Designing a nanobody against a Flavobacterium HPt domain-containing protein

A lone histidine marks one end of a largely helical site on the target, an HPt domain-containing protein from Flavobacterium. The binder is a nanobody, numbered sequentially along its chain rather than by an antibody scheme. All structures and outcomes here are computed predictions, untested by experiment.

Target sequence: MDQDIILDKLKKAKQELIFNHEELQRCTKDLKIANVNLNIREKEKELNMEEFNSGLEQMMFAISHKVRKSVANILGLSKLLCEDVNLGNNELKEILLLIIQSAESLNASTEELSKFICIKRRTDI

Starting binder: QVQLQESGGGLVQPGGSLRLSCAASGTLSDYYVMGWYRQAPGKERELVASILTDDSTLYAESVEGRFTISRDNVKNTLYLQMNSLKPEDTAMYYCRDILRNSWGQGTQVTVSS

A model of the two together, with the target as the first chain:
Amino acid sequence: MDQDIILDKLKKAKQELIFNHEELQRCTKDLKIANVNLNIREKEKELNMEEFNSGLEQMMFAISHKVRKSVANILGLSKLLCEDVNLGNNELKEILLLIIQSAESLNASTEELSKFICIKRRTDI
Amino acid sequence: QVQLQESGGGLVQPGGSLRLSCAASGTLSDYYVMGWYRQAPGKERELVASILTDDSTLYAESVEGRFTISRDNVKNTLYLQMNSLKPEDTAMYYCRDILRNSWGQGTQVTVSS
């Protein structure tokens, strides 16, 4: 009588352990799949960030190059104006027009930079 | 530091042509403004032509239509093509990096019959 009660309790405990073990195995499998998916997503995020940063660097370099070219022109033309080299009225007017043209290019480059910064702020939100 | 060396000068008859070269030793950047100057005996040095970072050009009135400034960034060389030469073009010709205020030693051009 008492032996049969103990044996029945052991069978029920064994059944619970088997069920819990199977649940643990399912949970472990689900965690493995979730971990693989998280690793893939993290890798994709890293690659997307690298591509974005590379594009930013290329754009910043291009804008910097245009700005420095415009500034060099304005400085060189201004040096010609400051020198006592017998420039005629036509030459003076031509130098001033080239300075204006270089300043317009500089302004366009700085507007390009401002648009780039505005786009970056929108994508960071 | 850029060092400049002119070449291509010489004696030529009126109506003739010469091509001056200015070789730069060192690295020319895209941010340079170059020019050719000339100095005749007893006269002040004067600007003949200049070229900007975007290849825009400027010429003295006395040479416009006859002279052409150009450059080759691969060879680091500045050129002055001089056509329809006149005795008044006789001078020592110098190249200059205007931003860095660097001068070549000059090359003599003599236009005489």
């Amino acid at each position: 009588m008492d032996q049969d009660i103990i044996l029945d309790k052991l069978k029920k405990a064994k059944q619970e352990l088997i069920f819990n073990h199977e649940e643990l195995q399912r949970c472990t499998k689900d965690l493995k799949i979730a971990n693989v998916n998280l690793n893939i997503r993290e890798k994709e995020k890293e690659l997307n960030m690298e591509e974005f940063n590379s594009g930013l660097e290329q754009m910043m370099f291009a804008i910097s190059h245009k700005v420095r070219k415009s500034v060099a022109n304005i400085l060189g033309l201004s040096k010609l104006l400051c020198e006592d080299v017998n420039l005629g009225n036509n030459e003076l007017k031509e130098i001033l027009l080239l300075i204006i043209q270089s300043a317009e290019s500089l302004n366009a480059s700085t507007e390009e930079l401002s648009k780039f910064i505005c786009i970056k702020r929108r994508t960071d939100i | 530091q850029v060092q400049l060396q002119e070449s291509g000068g010489g004696l030529v008859q009126p109506g003739g042509s010469l091509r001056l070269s200015c070789a730069a030793s060192g690295t020319l950047s895209d941010y340079y403004v170059m020019g050719w100057y000339r100095q005749a005996p007893g006269k002040e040095r004067e600007l003949v032509a200049s070229i900007l970072t975007d290849d825009s050009t400027l010429y003295a009135e006395s040479v416009e239509g006859r002279f052409t400034i150009s450059r080759d960034n691969v060879k680091n060389t500045l050129y002055l093509q001089m056509n329809s030469l006149k005795p008044e073009d006789t001078a020592m010709y110098y190249c200059r990096d205007i931003l860095r205020n660097s001068w070549g030693q000059g090359t003599q051009v003599t236009v005489s019959s």

Each mutant is compared with the reference, the best design so far. Changes are always in the binder.

1. Arg96 in CDR3 forms a salt bridge with target Glu83. Is the R96P mutant predicted to bind more weakly than the reference, or more strongly? Result: Far more weakly, most likely. No reliable binding arrangement emerges. Proline removes the charge and constrains the backbone, which may distort CDR3.

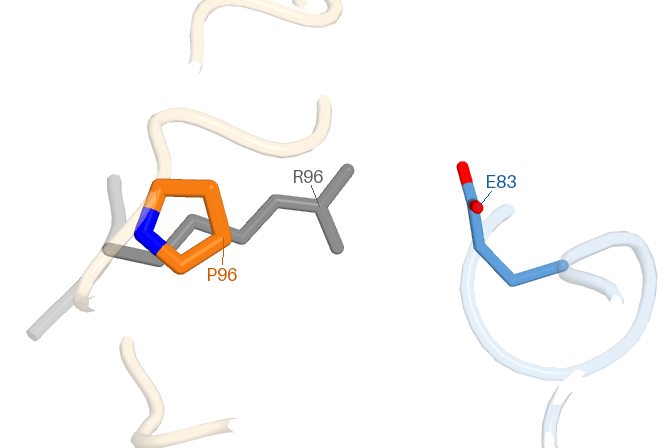
R96P near target Glu83, with the old side chain gray, the new one orange and target residues blue. Throughout, dashed lines are the polar contacts of just the one model drawn; a bond that most other predictions lack is treated as absent in the text.

2. Ile98 in CDR3 rests against target Lys79 and Leu80. Is I98Y a favourable change for predicted binding? Result: No, highly unfavourable. The binder cannot be placed with confidence, perhaps because an aromatic ring is too bulky here.

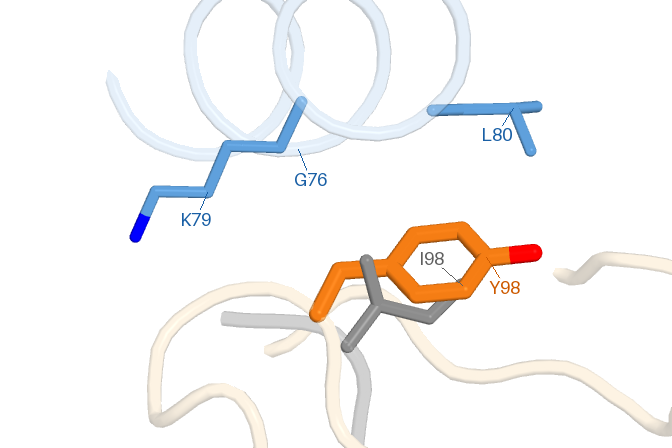
I98Y with target Gly76, Lys79 and Leu80.

3. Leu52 in CDR2 contacts target Asn73, Leu77 and Leu98, while Ile98 meets Lys79 and Leu80. Does L52E+I98L give better predicted affinity? Result: No, much poorer. The complex becomes uncertain. A carboxylate beside target leucines is a plausible cause, though this mutant cannot separate the two changes.

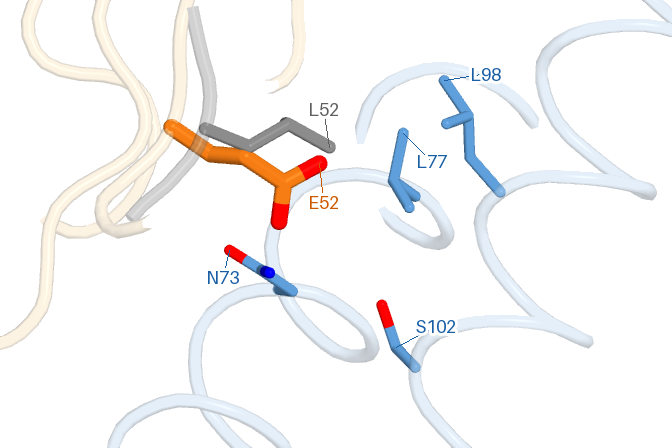
L52E, laid onto the reference pose, with target Asn73, Leu77, Leu98 and Ser102.

4. Ser56 in CDR2 only grazes target Leu98. Imagine a binder differing from the reference only by S56T: how would its modelled affinity compare? Result: Roughly unchanged. Threonine makes fuller contact with Leu98, but an extra methyl group apparently adds too little. The reference stays.

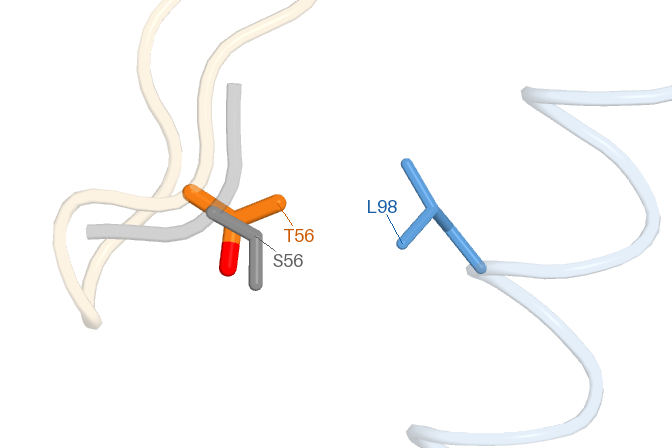
S56T beside target Leu98.

5. Leu58 in CDR2 lies against target Glu94 and Ile95. Does L58N sacrifice predicted binding strength? Result: Yes, a great deal. No dependable complex is found. Asparagine is similar in size but polar, suggesting that hydrophobic contact matters here.

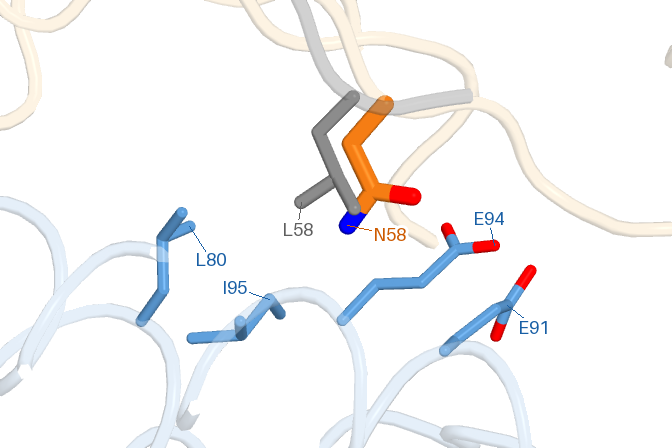
L58N with target Leu80, Glu91, Glu94 and Ile95.

6. Tyr31 in CDR1 hydrogen-bonds to target His65 and leans on His65, Arg68 and Lys69. Does Y31F leave predicted binding intact? Result: Yes, essentially untouched. Phenylalanine keeps the ring contacts, although the hydrogen bond goes and binder Ile98 loses touch with target Lys79. The hydroxyl seems dispensable. The change is not carried forward.

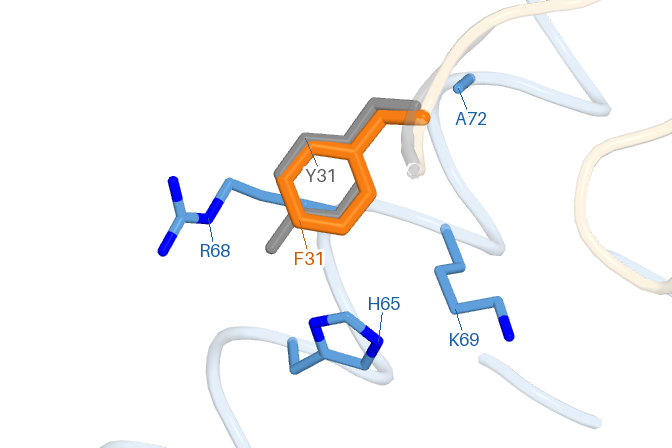
Y31F with target His65, Arg68, Lys69 and Ala72.

7. Asp30 in CDR1 also touches target His65. Would the D30S mutant be expected to bind more weakly or more strongly? Result: More weakly, most likely. Serine makes no lasting contact with the target. It is probably too short, and losing a negative charge near this basic patch may also hurt.

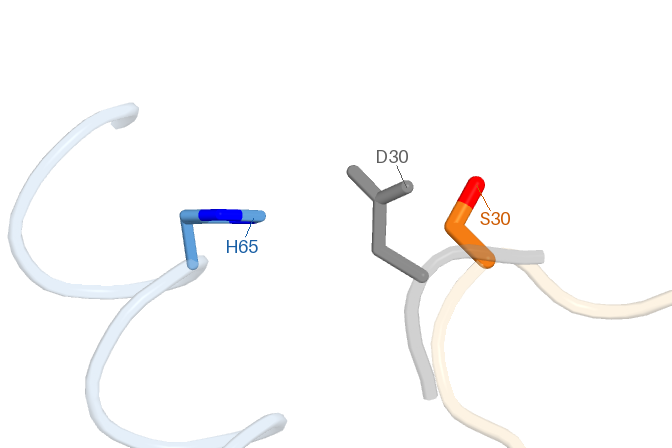
D30S near target His65.

8. Thr53 in CDR2 nestles against target Lys69 and Asn73, hydrogen-bonding to Asn73 and the Lys69 backbone; Leu58 meets Glu94 and Ile95. Is T53S+L58D favourable for predicted binding? Result: No, strongly unfavourable. The binder's position is unresolved. Aspartate replaces a hydrophobic contact with a charge near acidic Glu94, which could suffice, so serine's own effect is unknown.

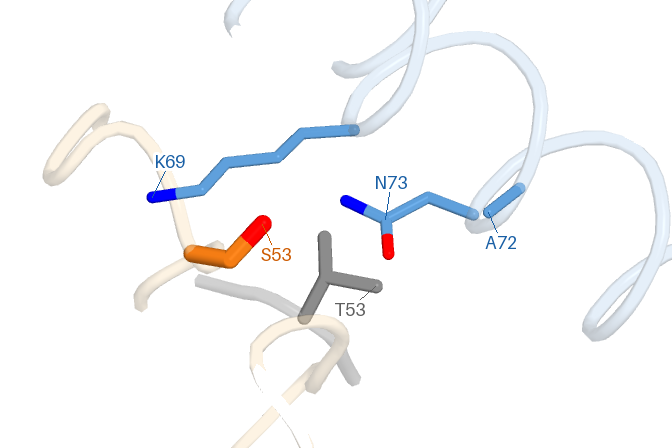
T53S with target Lys69, Ala72 and Asn73.

9. Does R96I, replacing the CDR3 arginine that pairs with target Glu83, improve predicted affinity? Result: No, affinity is poorer. Ile96 holds no steady contact. Binder Tyr37 now meets target Leu80, while binder Ile98 loses target Lys79. The missing salt bridge is the likely cost, and the milder decline than with proline fits an added backbone penalty there.

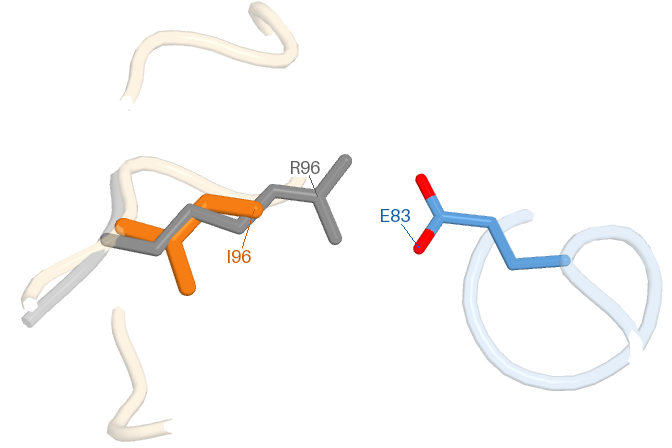
R96I near target Glu83.

10. Thr53 hydrogen-bonds to target Asn73 and the Lys69 backbone. With T53Q alone, how would modelled affinity compare? Result: Far lower than the reference. No convincing arrangement remains. Glutamine can form hydrogen bonds too, but is probably too long for a position so near the helix.

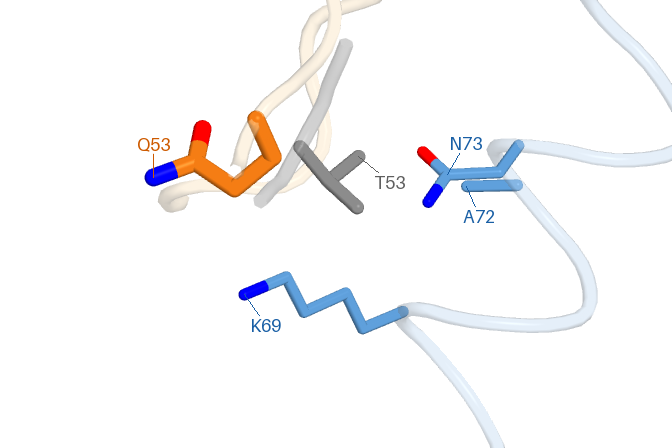
T53Q with target Lys69, Ala72 and Asn73.

11. Asp54 in CDR2 just brushes target Asn73. Does D54Y sacrifice predicted binding strength? Result: Yes, strength is sacrificed. The placement becomes unreliable, which so faint an original contact does not explain. Crowding or an altered loop shape is possible.

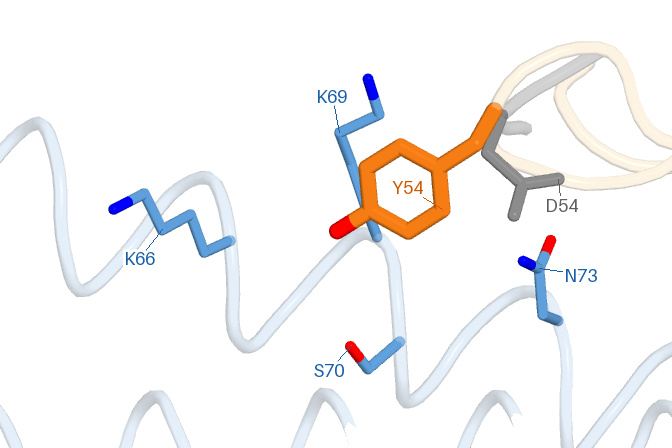
D54Y, laid onto the reference pose, with target Lys66, Lys69, Ser70 and Asn73.

12. Val33 in CDR1 sits over target Gly76, and Asp54 skims Asn73. Does V33M+D54Y leave predicted binding intact? Result: No, it impairs binding severely, leaving no trustworthy complex. The decline exceeds that of D54Y alone, suggesting that methionine adds harm. Glycine lets the binder approach closely, which may leave little room for a longer side chain.

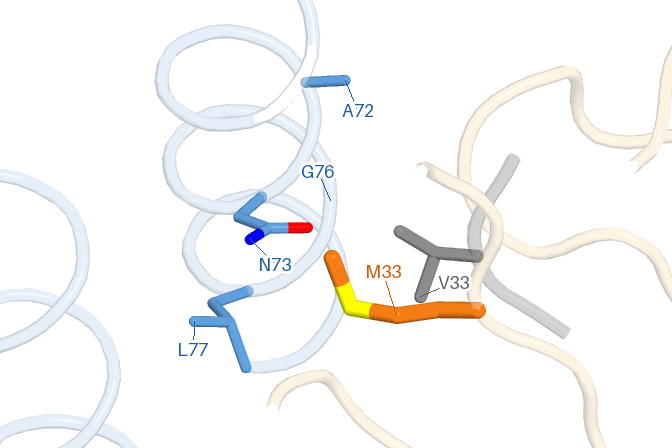
V33M with target Ala72, Asn73, Gly76 and Leu77.

13. Tyr59 in CDR2 has only glancing contact with target Glu91. Would Y59Q make predicted binding weaker or stronger? Result: Probably neither. Glutamine is just as marginal, so this side chain seems to contribute little. The reference is retained.

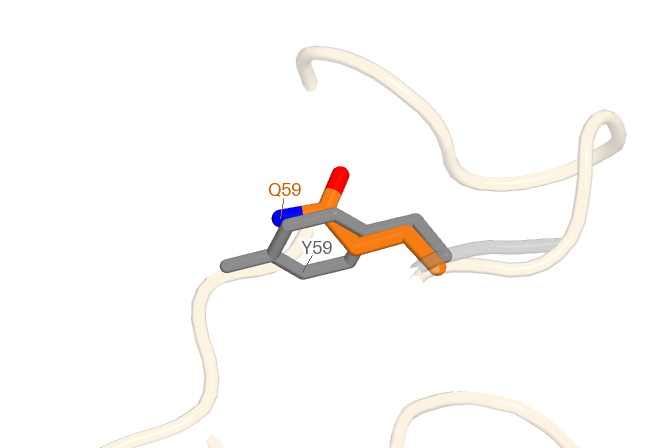
Y59Q, with no target residue close enough to be drawn.

14. Is R96K, again at the binder's salt bridge to target Glu83, favourable for predicted binding? Result: Neutral. Lysine keeps the bridge; binder Tyr37 gains contact with target Glu83 and Val85, and binder Ile98 loses target Lys79. Together with the proline and isoleucine mutants, this points to a need for positive charge. Arginine stays.

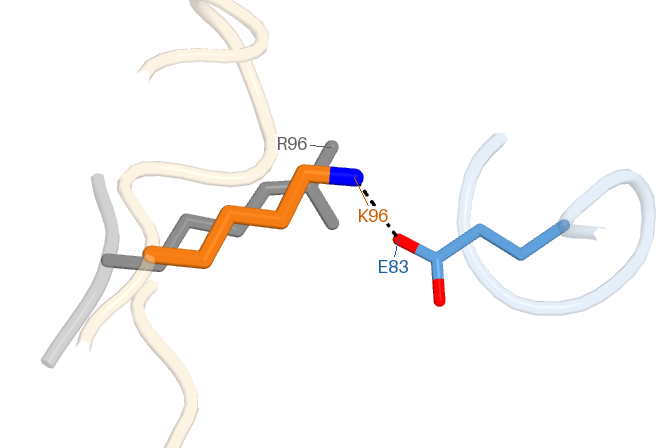
R96K with target Glu83.

15. Ser56 scarcely reaches target Leu98. Does S56R give better predicted affinity? Result: Yes, better affinity. Arginine lies along Leu98 and hydrogen-bonds to target Gln101 and Ser102. Threonine also contacted Leu98 without benefit, so reaching these polar partners probably explains the gain. This mutant becomes the reference.

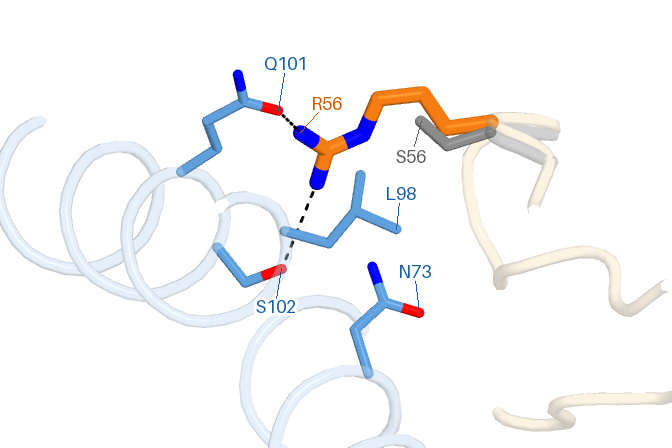
S56R with target Asn73, Leu98, Gln101 and Ser102.

16. In this reference, Ile98 contacts target Gly76 and Leu80. With only I98L added, how would modelled affinity compare? Result: Comparable. Leucine keeps those contacts, and its backbone hydrogen-bonds to target Lys79. An aliphatic residue of the same size seems to fit where tyrosine did not. This also implicates L52E in mutant 3, although the background differs. Isoleucine is kept.

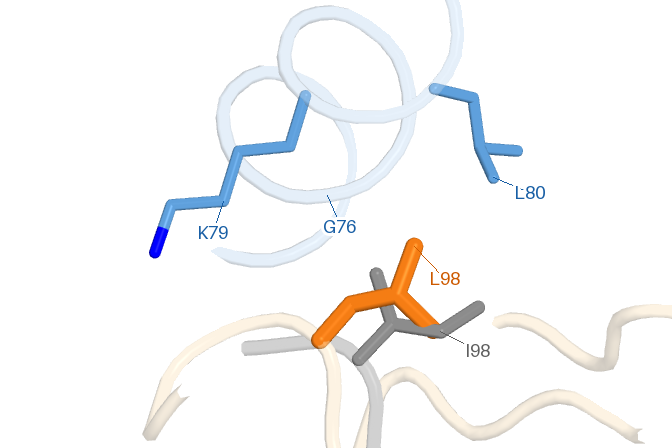
I98L with target Gly76, Lys79 and Leu80.

17. Thr57 in CDR2 lightly brushes target Glu94 and Leu98. Does T57Y sacrifice predicted binding strength? Result: No, strength is preserved. Tyrosine remains peripheral, probably pointing away from the target. Binder Asp54 gains a hydrogen bond to target Asn73 without clear benefit, and the reference stands.

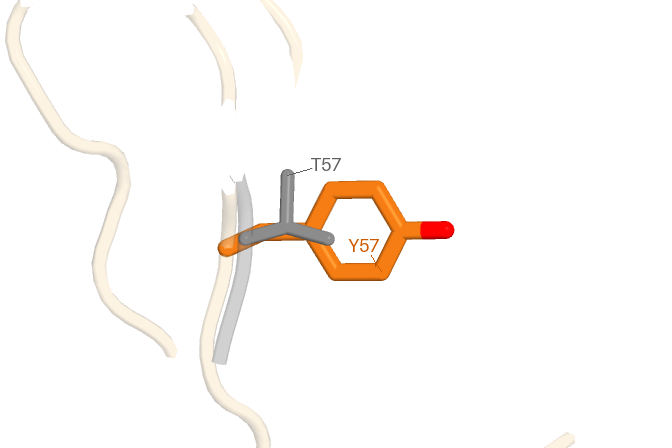
T57Y, with no target residue near enough to be drawn.

18. Tyr32 in CDR1 has no consistent target contact, and Ser50 in CDR2 only skims target Leu80. Does Y32Q+S50V leave predicted binding intact? Result: Yes, and it improves it. Val50 settles against Leu80, while Gln32 still makes no steady contact. Binder Asp54 hydrogen-bonds to target Asn73, and binder Ile98 trades its Leu80 contact for a backbone hydrogen bond to target Lys79. Hydrophobic contact from valine is a plausible reason, but neither change is tested alone. Both are carried forward.

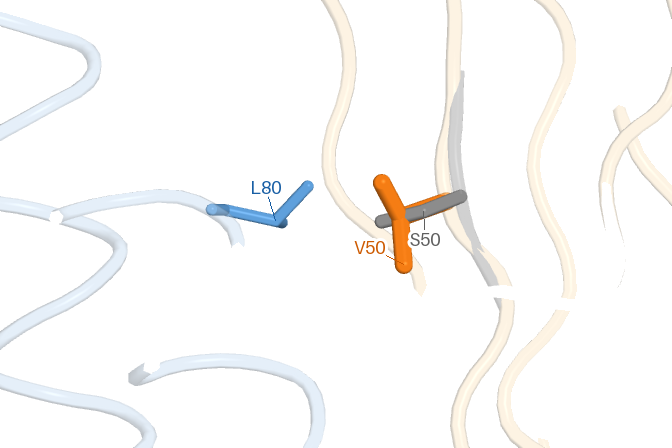
S50V beside target Leu80.

The best design overall is Y32Q+S50V+S56R. It is predicted to bind far better than the starting nanobody, with moderate confidence in the modelled interface.

Final binder: QVQLQESGGGLVQPGGSLRLSCAASGTLSDYQVMGWYRQAPGKERELVAVILTDDRTLYAESVEGRFTISRDNVKNTLYLQMNSLKPEDTAMYYCRDILRNSWGQGTQVTVSS

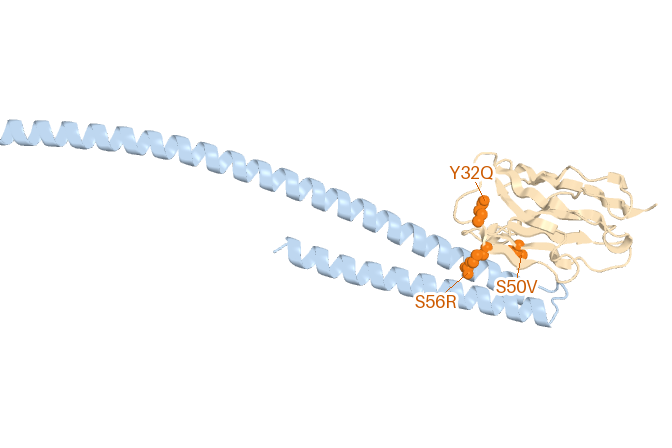
The whole final complex, with the target pale blue, the binder pale orange and side chains that differ from the start as orange spheres.

What does this target want from a binder? The predictions favour aliphatic side chains along its hydrophobic stretch: binder Leu52 against target Leu77 and Leu98, binder Leu58 against target Ile95, and isoleucine or leucine at binder position 98 near target Gly76 and Lys79. Binder Leu47 and Val50 cover target Leu80, though valine's benefit is seen only alongside Gln32.

Around that stretch, they favour a positive charge at binder position 96 for target Glu83, a long hydrogen-bond donor such as arginine at 56 for target Gln101 and Ser102, and compact Thr53 for target Lys69 and Asn73. Beside target His65, binder Asp30 is preferred to serine, and either tyrosine or phenylalanine serves at 31. Binder positions 57 and 59 appear tolerant.

The predictions argue against polar or acidic replacements for binder Leu58 and probably Leu52, uncharged residues at 96, especially proline, and added bulk at 53, 54, 98 and probably 33.